# A minibinder against carbon monoxide dehydrogenase subunit G

The target was subunit G of carbon monoxide dehydrogenase, from Pseudomonadota, possibly represented here by a single domain.

Target sequence: MDLADEITLHAPKSRVYAALNDPEILRQSIPGCEELIKQSDTELEARVVLKIGPVKARFTGTVTLDTTGAPDAFSLTGQGNGGAAGHAKGGADVTLTEDNGVTTLRYTARAEIGGKLAQLGSRLIQSTAKKLAAQFFANFQQALAPAEV

The site had two parts. On one side, I52 and V55 lay in strands flanking a short loop, G53–P54. On the other, a helical stretch presented the nonpolar L117, L120 and L124 among the polar Q119, S127 and T128 and the positively charged K116, R123 and K131. The binder was an 83-residue helical minibinder that faced this site with helix 2, helix 3 and the acidic loop between them.

Starting design: SEEKEKLLKEFFKEFIKIMLGDFSEDAIKKLRKLYKKIVKLYYDDDEDDDLDEEELDKEMYGFMKVLMDEKGDELLDDYYENQ

Co-folded model of the target and the binder:
């Protein structure tokens, strides 16, 4: 599974980058996230429950961050165990550019899916990944929005 | 959702009929229509994928295998109760 997209965020690059590294904003943004615990500056543990077709998958796993390109670049790699549903590993690379206080986020993502979930086929796995990514950024944009009176 | 569960039960029922020997063109067409509804509800996927019937049938088989692993006992119980 491979995915690439470009997202417009109405916030300065520094604020977007900080939010991508904020465990609470990530917890709110990740679809189905039950728990997200920062173990160190670059290590997180997560528990996520997702419904993928007829499968209810409960994933637990680890994510490793690479923030050496801050505030312009951000990368992650990770792996998850979903038990009988299968397993996943992958990563994402993110770049940020800013123009007049508006940030353009570009990302590529990749994942290897094994076990039961892989039997759904590449088309449905790709559709699910696109939907989850769209949900993440919709939630993320809401978490970045300033409060209104 | 109840709509998803109802479609899964109906899809499973039609698949069983085909496995038991109902190879009619109408049965297969009904199965494909049910599957397309399921995909739309589960994946919110649009019709820009022009799968031919062979590709669609392959995908349906993969989905049915997963469905049997996840809900096979429940679906079989429902099938026998409604026969």
């Amino acid at each position: 599974m491979d995915l690439a997209d470009e997202i417009t965020l109405h916030a300065p690059k520094s604020r977007v980058y900080a939010a991508l590294n904020d465990p609470e904003i990530l917890r709110q943004s990740i679809p189905g996230c039950e728990e997200l615990i920062k173990q160190s500056d670059t290590e997180l543990e997560a528990r996520v429950v997702l419904k993928i077709g007829p499968v209810k998958a409960r994933f637990t796993g680890t994510v490793t961050l690479d923030t050496t390109g801050a505030p312009d670049a951000f990368s992650l790699t990770g792996q998850g165990n979903g038990g009988a549903a299968g397993h996943a590993k992958g990563g994402a690379d993110v770049t940020l550019t800013e123009d007049n206080g508006v940030t353009t986020l570009r990302y590529t993502a990749r994942a290897e899916i094994g076990g039961k979930l892989a039997q759904l086929g590449s088309r449905l796995i790709q559709s699910t990944a696109k939907k989850l990514a769209a949900q993440f950024f919709a939630n993320f944009q809401q978490a970045l929005a300033p409060a209104e009176v | 959702s109840e709509e998803k569960e109802k479609l899964l039960k109906e899809f499973f029922k039609e698949f069983i009929k085909i496995m038991l020997g109902d190879f009619s063109e109408d049965a297969i067409k009904k199965l494909r229509k049910l599957y397309k509804k399921i995909v739309k509800l589960y994946y919110d996927d649009d019709e820009d994928d022009d799968l031919d019937e062979e590709e669609l049938d392959k995908e349906m088989y993969g989905f049915m295998k997963v469905l049997m692993d996840e809900k096979g006992d429940e679906l079989l119980d429902d099938y026998y109760e409604n026969q």

Binding was never measured: every structure and effect described here was a computed prediction. Each round made one change to the best design so far.

## The target's short loop and its flanks

Round 1 tried Y42→H in the binder's helix 2, and predicted binding deteriorated sharply. The tyrosine had rested against target G53, whereas the histidine variant could not be placed reliably on the target. Glycine leaves its backbone exposed to a flat ring, and the smaller, more polar histidine may have covered it poorly.

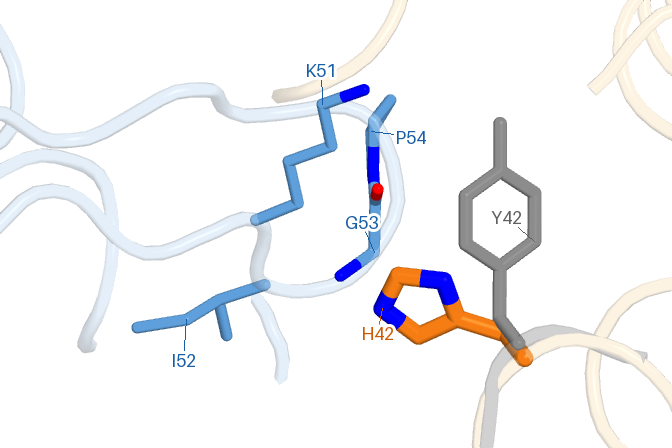
Y42→H, overlaid on the earlier pose near target I52, G53 and P54, with the old side chain gray, the new one orange and target residues blue. The close-ups each come from a single predicted structure, whose polar contacts are dashed; the text counts only contacts that most of the models share.

The F63→L variant of round 2, altered in helix 3, was predicted to bind far less tightly than the starting design. The phenylalanine had lain against target P54, and with leucine the binding arrangement became uncertain. Proline stacks well on aromatic faces, so greasiness alone was probably insufficient here.

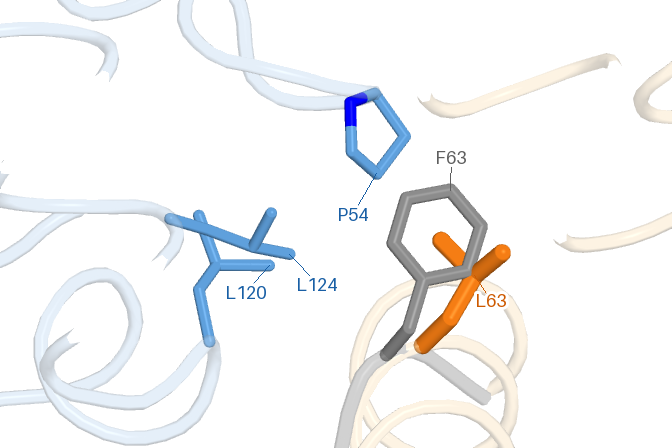
F63→L, overlaid on the earlier pose beside target P54, L120 and L124.

Round 3 computed E70→A, farther along helix 3, and the result was strongly positive for binding. The glutamate had touched target V55 and formed a salt bridge with target K116; alanine kept only the V55 contact. Elsewhere, binder Y43 reached target P54, binder D44 met target K131, and binder D45 hydrogen-bonded to target S127. Binder D49 lost its salt bridge to target R123, and binder V66 left target K116. A small, helix-favoring residue may have suited the nonpolar valine better and let the binder settle. The change was carried forward.

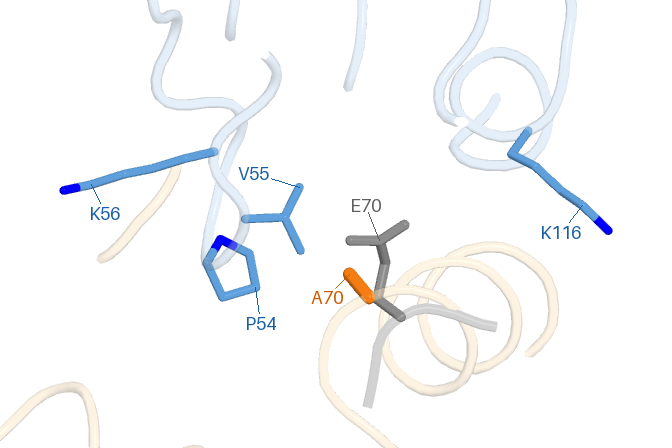
E70→A with target P54, V55, K56 and K116.

## Around target R123 and L124

E47→W, made in the binder's loop in round 4, was judged likely to be highly detrimental to binding. In the best design so far, the glutamate had formed a salt bridge with target R123. Tryptophan lay against that arginine but offered no countercharge. Binder Y43, D44 and D45 also lost their links to target P54, K131 and S127, respectively, suggesting that the bulky ring disturbed its neighbors.

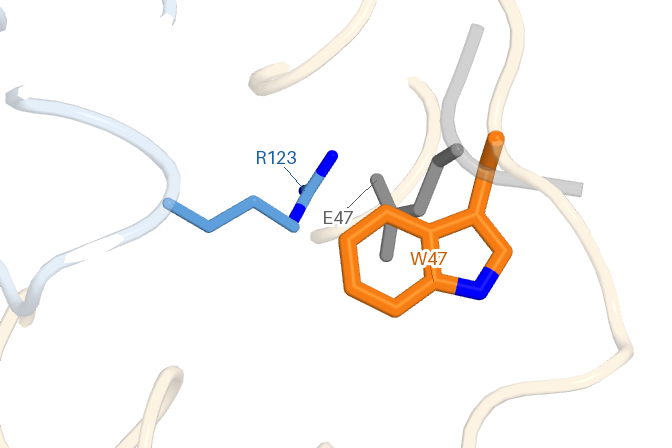
E47→W beside target R123.

With E59→D in helix 3, the binder of round 5 was expected to fall far short of the best design so far. The glutamate had touched target R123 and L124 and paired with the arginine's charge. Aspartate, equally charged but one carbon shorter, made no lasting contact, so reach appeared to matter. Binder E47 gained a backbone hydrogen bond with target R123, while binder D45 and K65 came away from target S127 and Q119.

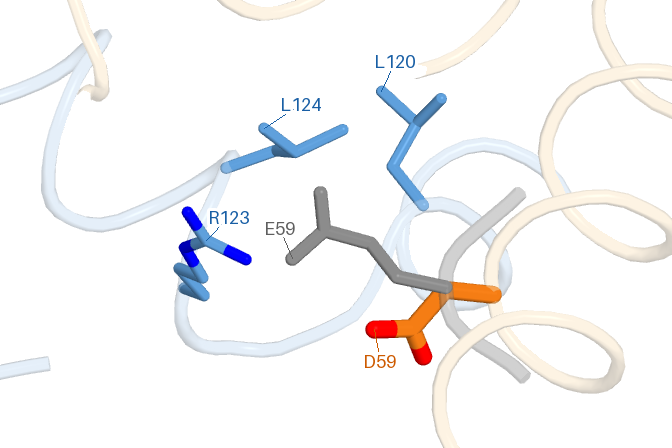
E59→D with target L120, R123 and L124.

Round 6 brought Y35→R to helix 2, and modelled binding fell steeply. The tyrosine had only grazed target R123 and L124, and arginine held no persistent contact. Binder V39 lost target L124, and binder Y43 moved from target G53 and P54 toward R123, while binder V66 met target V55. The tyrosine may therefore have supported the residues that did the binding.

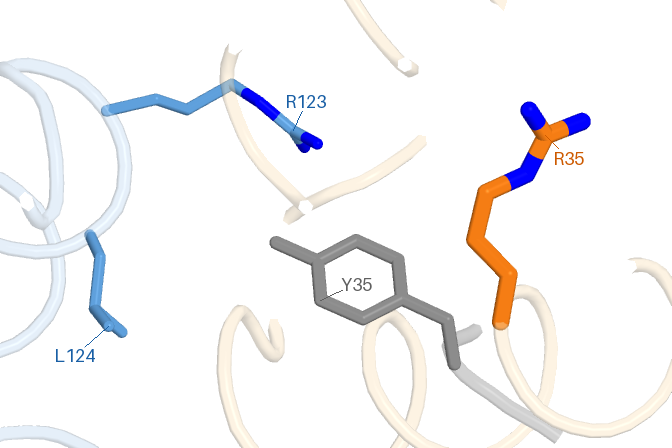
Y35→R near target R123 and L124.

In round 7, the E59→R variant was predicted to bind much more weakly than the best design so far. No dependable complex emerged. The change put a positive charge where glutamate had paired with target R123, making repulsion a plausible cause.

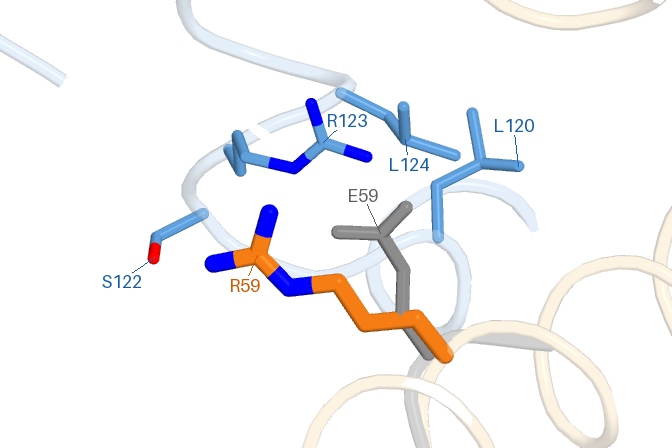
E59→R, overlaid on the earlier pose near target L120, R123 and L124.

The computed outcome of Y35→N in round 8 was strongly negative for binding. Tyrosine's light touch on target R123 and L124 gave way to a variant with no well-defined placement. Such faint contacts did not explain the loss. Since both a long charged residue and a short neutral one fared badly, the ring itself probably helped organize this face of the binder.

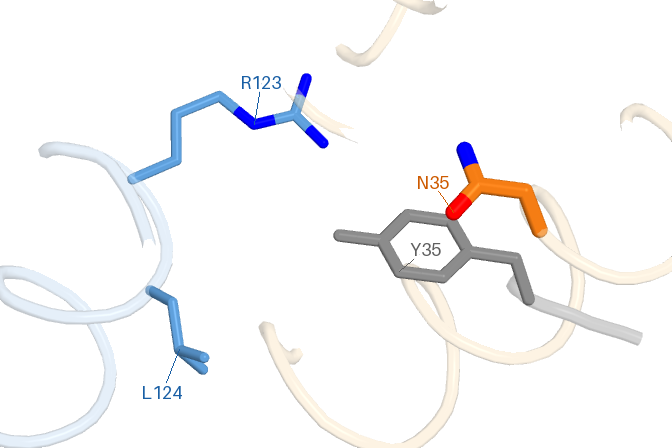
Y35→N near target R123 and L124.

## Between the target's loop and helix

Round 9 made Y43→F in helix 2, a change predicted to benefit binding. Both rings lay against target I52, G53, P54 and L124, so the contacts alone did not account for the gain. A hydroxyl is costly to bury without a hydrogen-bond partner, and removing it may have suited these nonpolar surroundings. This variant, which retained A70, became the best design so far.

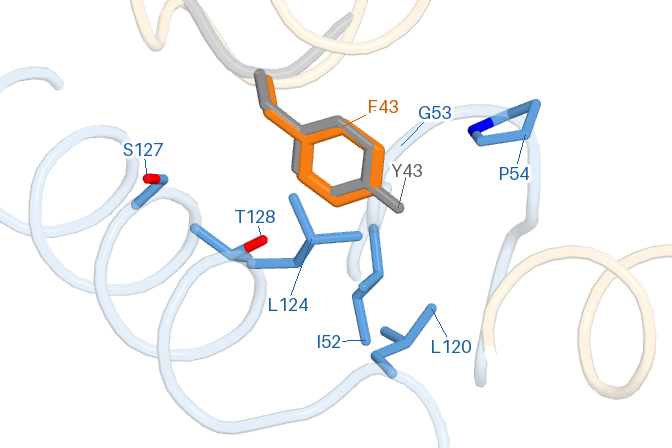
Y43→F among target I52, G53, P54, L120 and L124.

## The binder's loop and the helices beside it

Carrying L51→E in its loop, the binder of round 10 was expected to track the best design so far closely. The leucine had leaned on target R123, but the glutamate found no stable partner. Binder E47 gained a salt bridge to that arginine and binder E59 packed against it, perhaps compensating. The change was not kept.

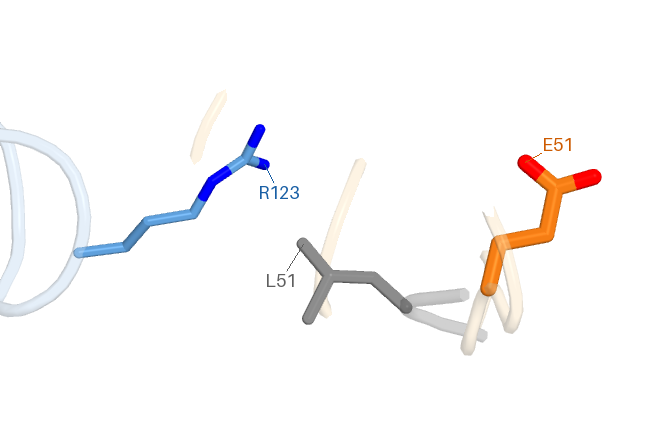
Binder L51→E near target R123.

Predicted binding held steady in round 11, after D69→A in helix 3. Alanine still touched target K116 but gave up the aspartate's salt bridge, and binder K65 lost its hydrogen bond to target Q119. Polar pairings at an interface's edge compete with water, which may explain their small worth here. D69 stayed.

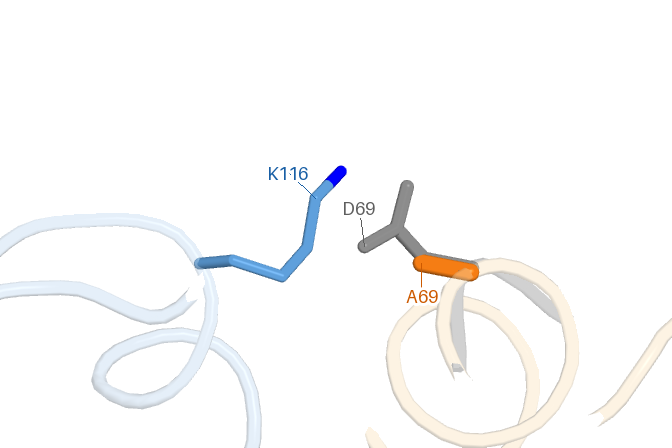
D69→A beside target K116.

The loop variant of round 12, D45→T, was modelled to bind about as tightly as the best design so far, and was set aside. The aspartate had made a salt bridge with target R123 and a hydrogen bond with target S127. Threonine merely brushed those residues and target L124, so the original bonds seemed dispensable.

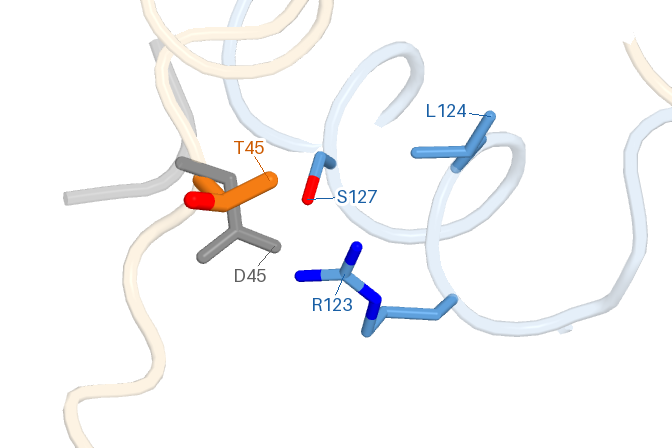
D45→T with target R123, L124 and S127.

Round 13 computed Y42→T, with a strongly negative result for binding. By then the tyrosine covered target G53 and P54 and shared a backbone hydrogen bond with target K131; threonine kept only G53. Binder L8 lost target P54, and binder F43 lost target I52 and P54 while gaining L120. Together with the histidine result, this suggested that a large aromatic ring helped seat the target's loop.

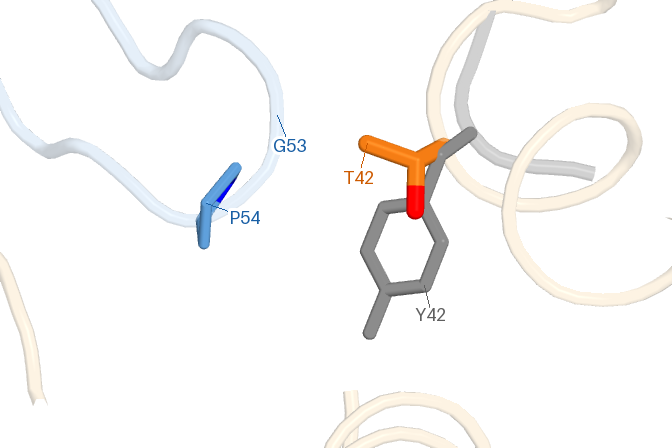
Y42→T against target G53 and P54.

D49→E, in round 14, was judged likely to be neutral for binding and was not adopted. Neither acid kept a regular contact with the target from this loop position, so the added length apparently had nothing to act on.

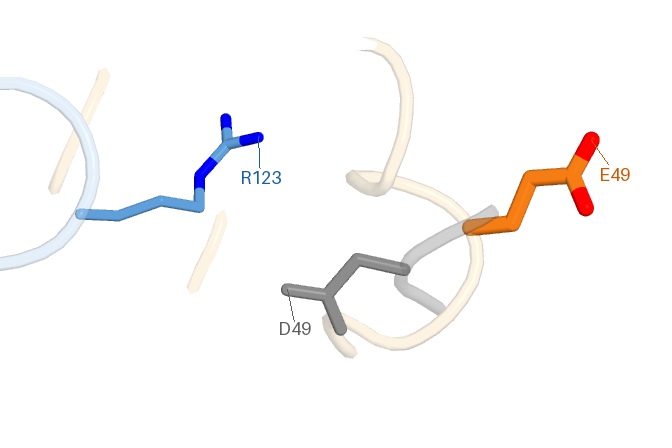
D49→E near target R123.

With D44→G in the same loop, the binder of round 15 was expected to match the best design so far. Glycine gave up the aspartate's packing and salt bridge with target K131. Binder D45 also lost its bonds to target R123 and S127, while binder D46 took up a salt bridge with the arginine. The acid-rich loop seemed able to trade one partner for another. D44 was retained.

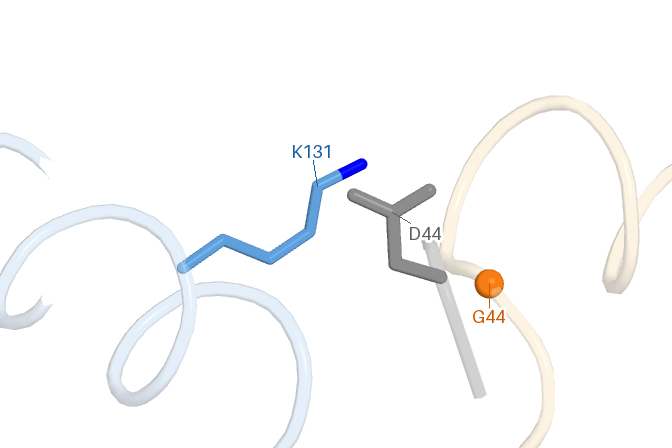
D44→G near target K131.

## Polar side chains across the binder

Round 16 tried E59→Q, and predicted binding declined. Glutamine preserved the contact with target L124 but lost the salt bridge to target R123. The penalty was milder than with aspartate or arginine, consistent with a position that needed both glutamate's length and its negative charge.

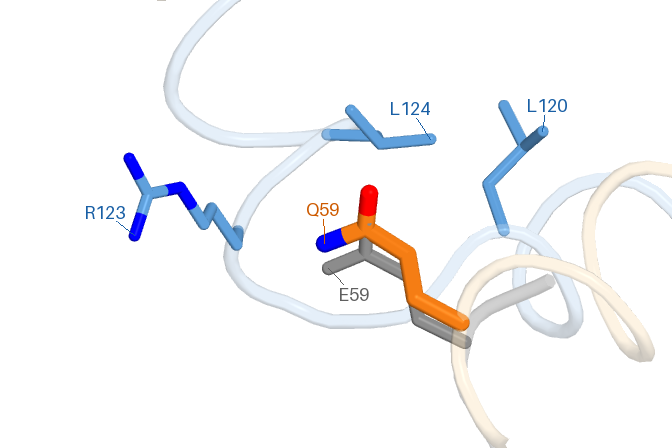
E59→Q with target L120, R123 and L124.

The D45→Y variant of round 17 was predicted to bind about as well as the best design so far, which it did not replace. Tyrosine lay against target R123 in place of the aspartate's bonds to R123 and S127, and binder F43 gained a backbone hydrogen bond with target S127. As with threonine, the position appeared tolerant.

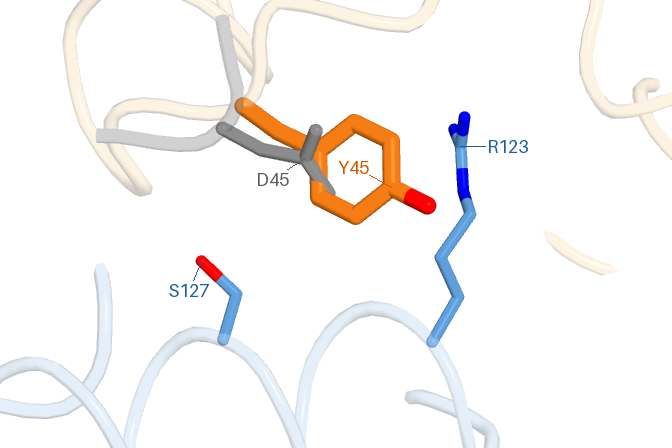
D45→Y beside target R123 and S127.

For D26→S in helix 2, the computed outcome of round 18 was flat. Neither side chain engaged the target, as befitted a position remote from the site, and the aspartate remained.

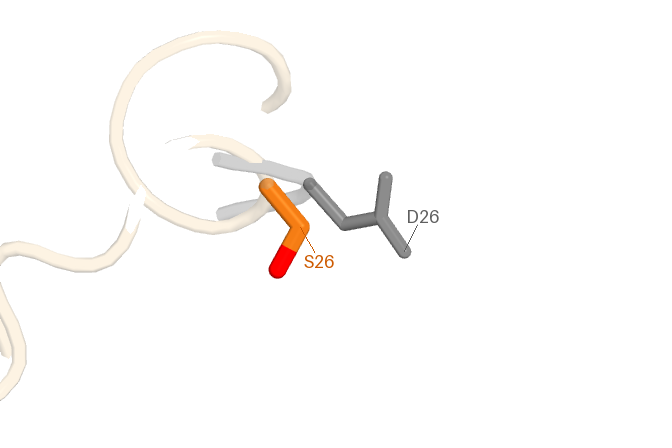
D26→S, with no target residue close enough to be drawn.

Round 19 made D69→Q, which was predicted to be neutral for binding and was not kept. Glutamine touched target K116 without a salt bridge and hydrogen-bonded to the backbone of target A84. Binder V66 gained contact with target K116, while binder K65 lost its hydrogen bond to target Q119. As with alanine, the charge at this position seemed optional.

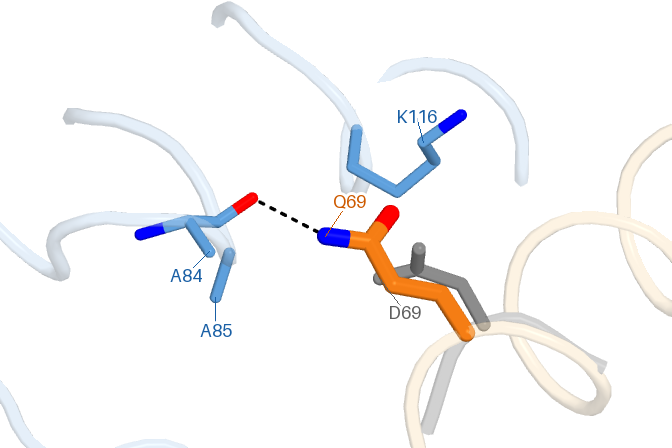
D69→Q with target A84, A85 and K116.

## The assembled interface

The best design overall was that of round 9, carrying E70→A + Y43→F. It had a confidently modelled interface and was predicted to bind far better than the start.

Final design: SEEKEKLLKEFFKEFIKIMLGDFSEDAIKKLRKLYKKIVKLYFDDDEDDDLDEEELDKEMYGFMKVLMDAKGDELLDDYYENQ

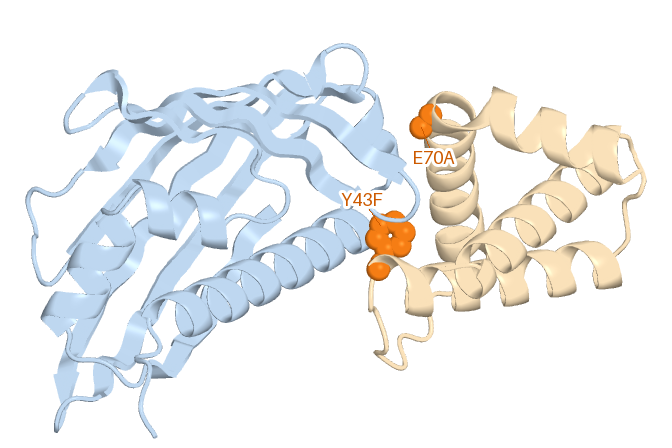
The final complex, with the target pale blue, the binder pale orange and the side chains changed by E70→A + Y43→F as orange spheres.

The predictions favored large aromatic side chains around the target's G53–P54 loop: tyrosine at binder position 42, phenylalanine at 63, and phenylalanine over tyrosine at 43, where the ring also reached target L124. They favored alanine over glutamate at binder position 70, beside target V55, and tyrosine at 35, probably as a support. Binder L8, V39, V66 and L67 completed the nonpolar surface, though none was varied.

Among the charges, the predictions favored glutamate at binder position 59, long enough to pair with target R123 while touching L124, and glutamate over tryptophan at 47. Binder positions 26, 44, 45, 49, 51 and 69 tolerated the single changes tried, even when a salt bridge was lost. The changes to avoid, on this computed evidence, were replacing the rings at binder positions 35, 42 and 63 with smaller or more polar groups, putting a bulky ring at 47, and shortening, neutralizing or reversing the acid at 59.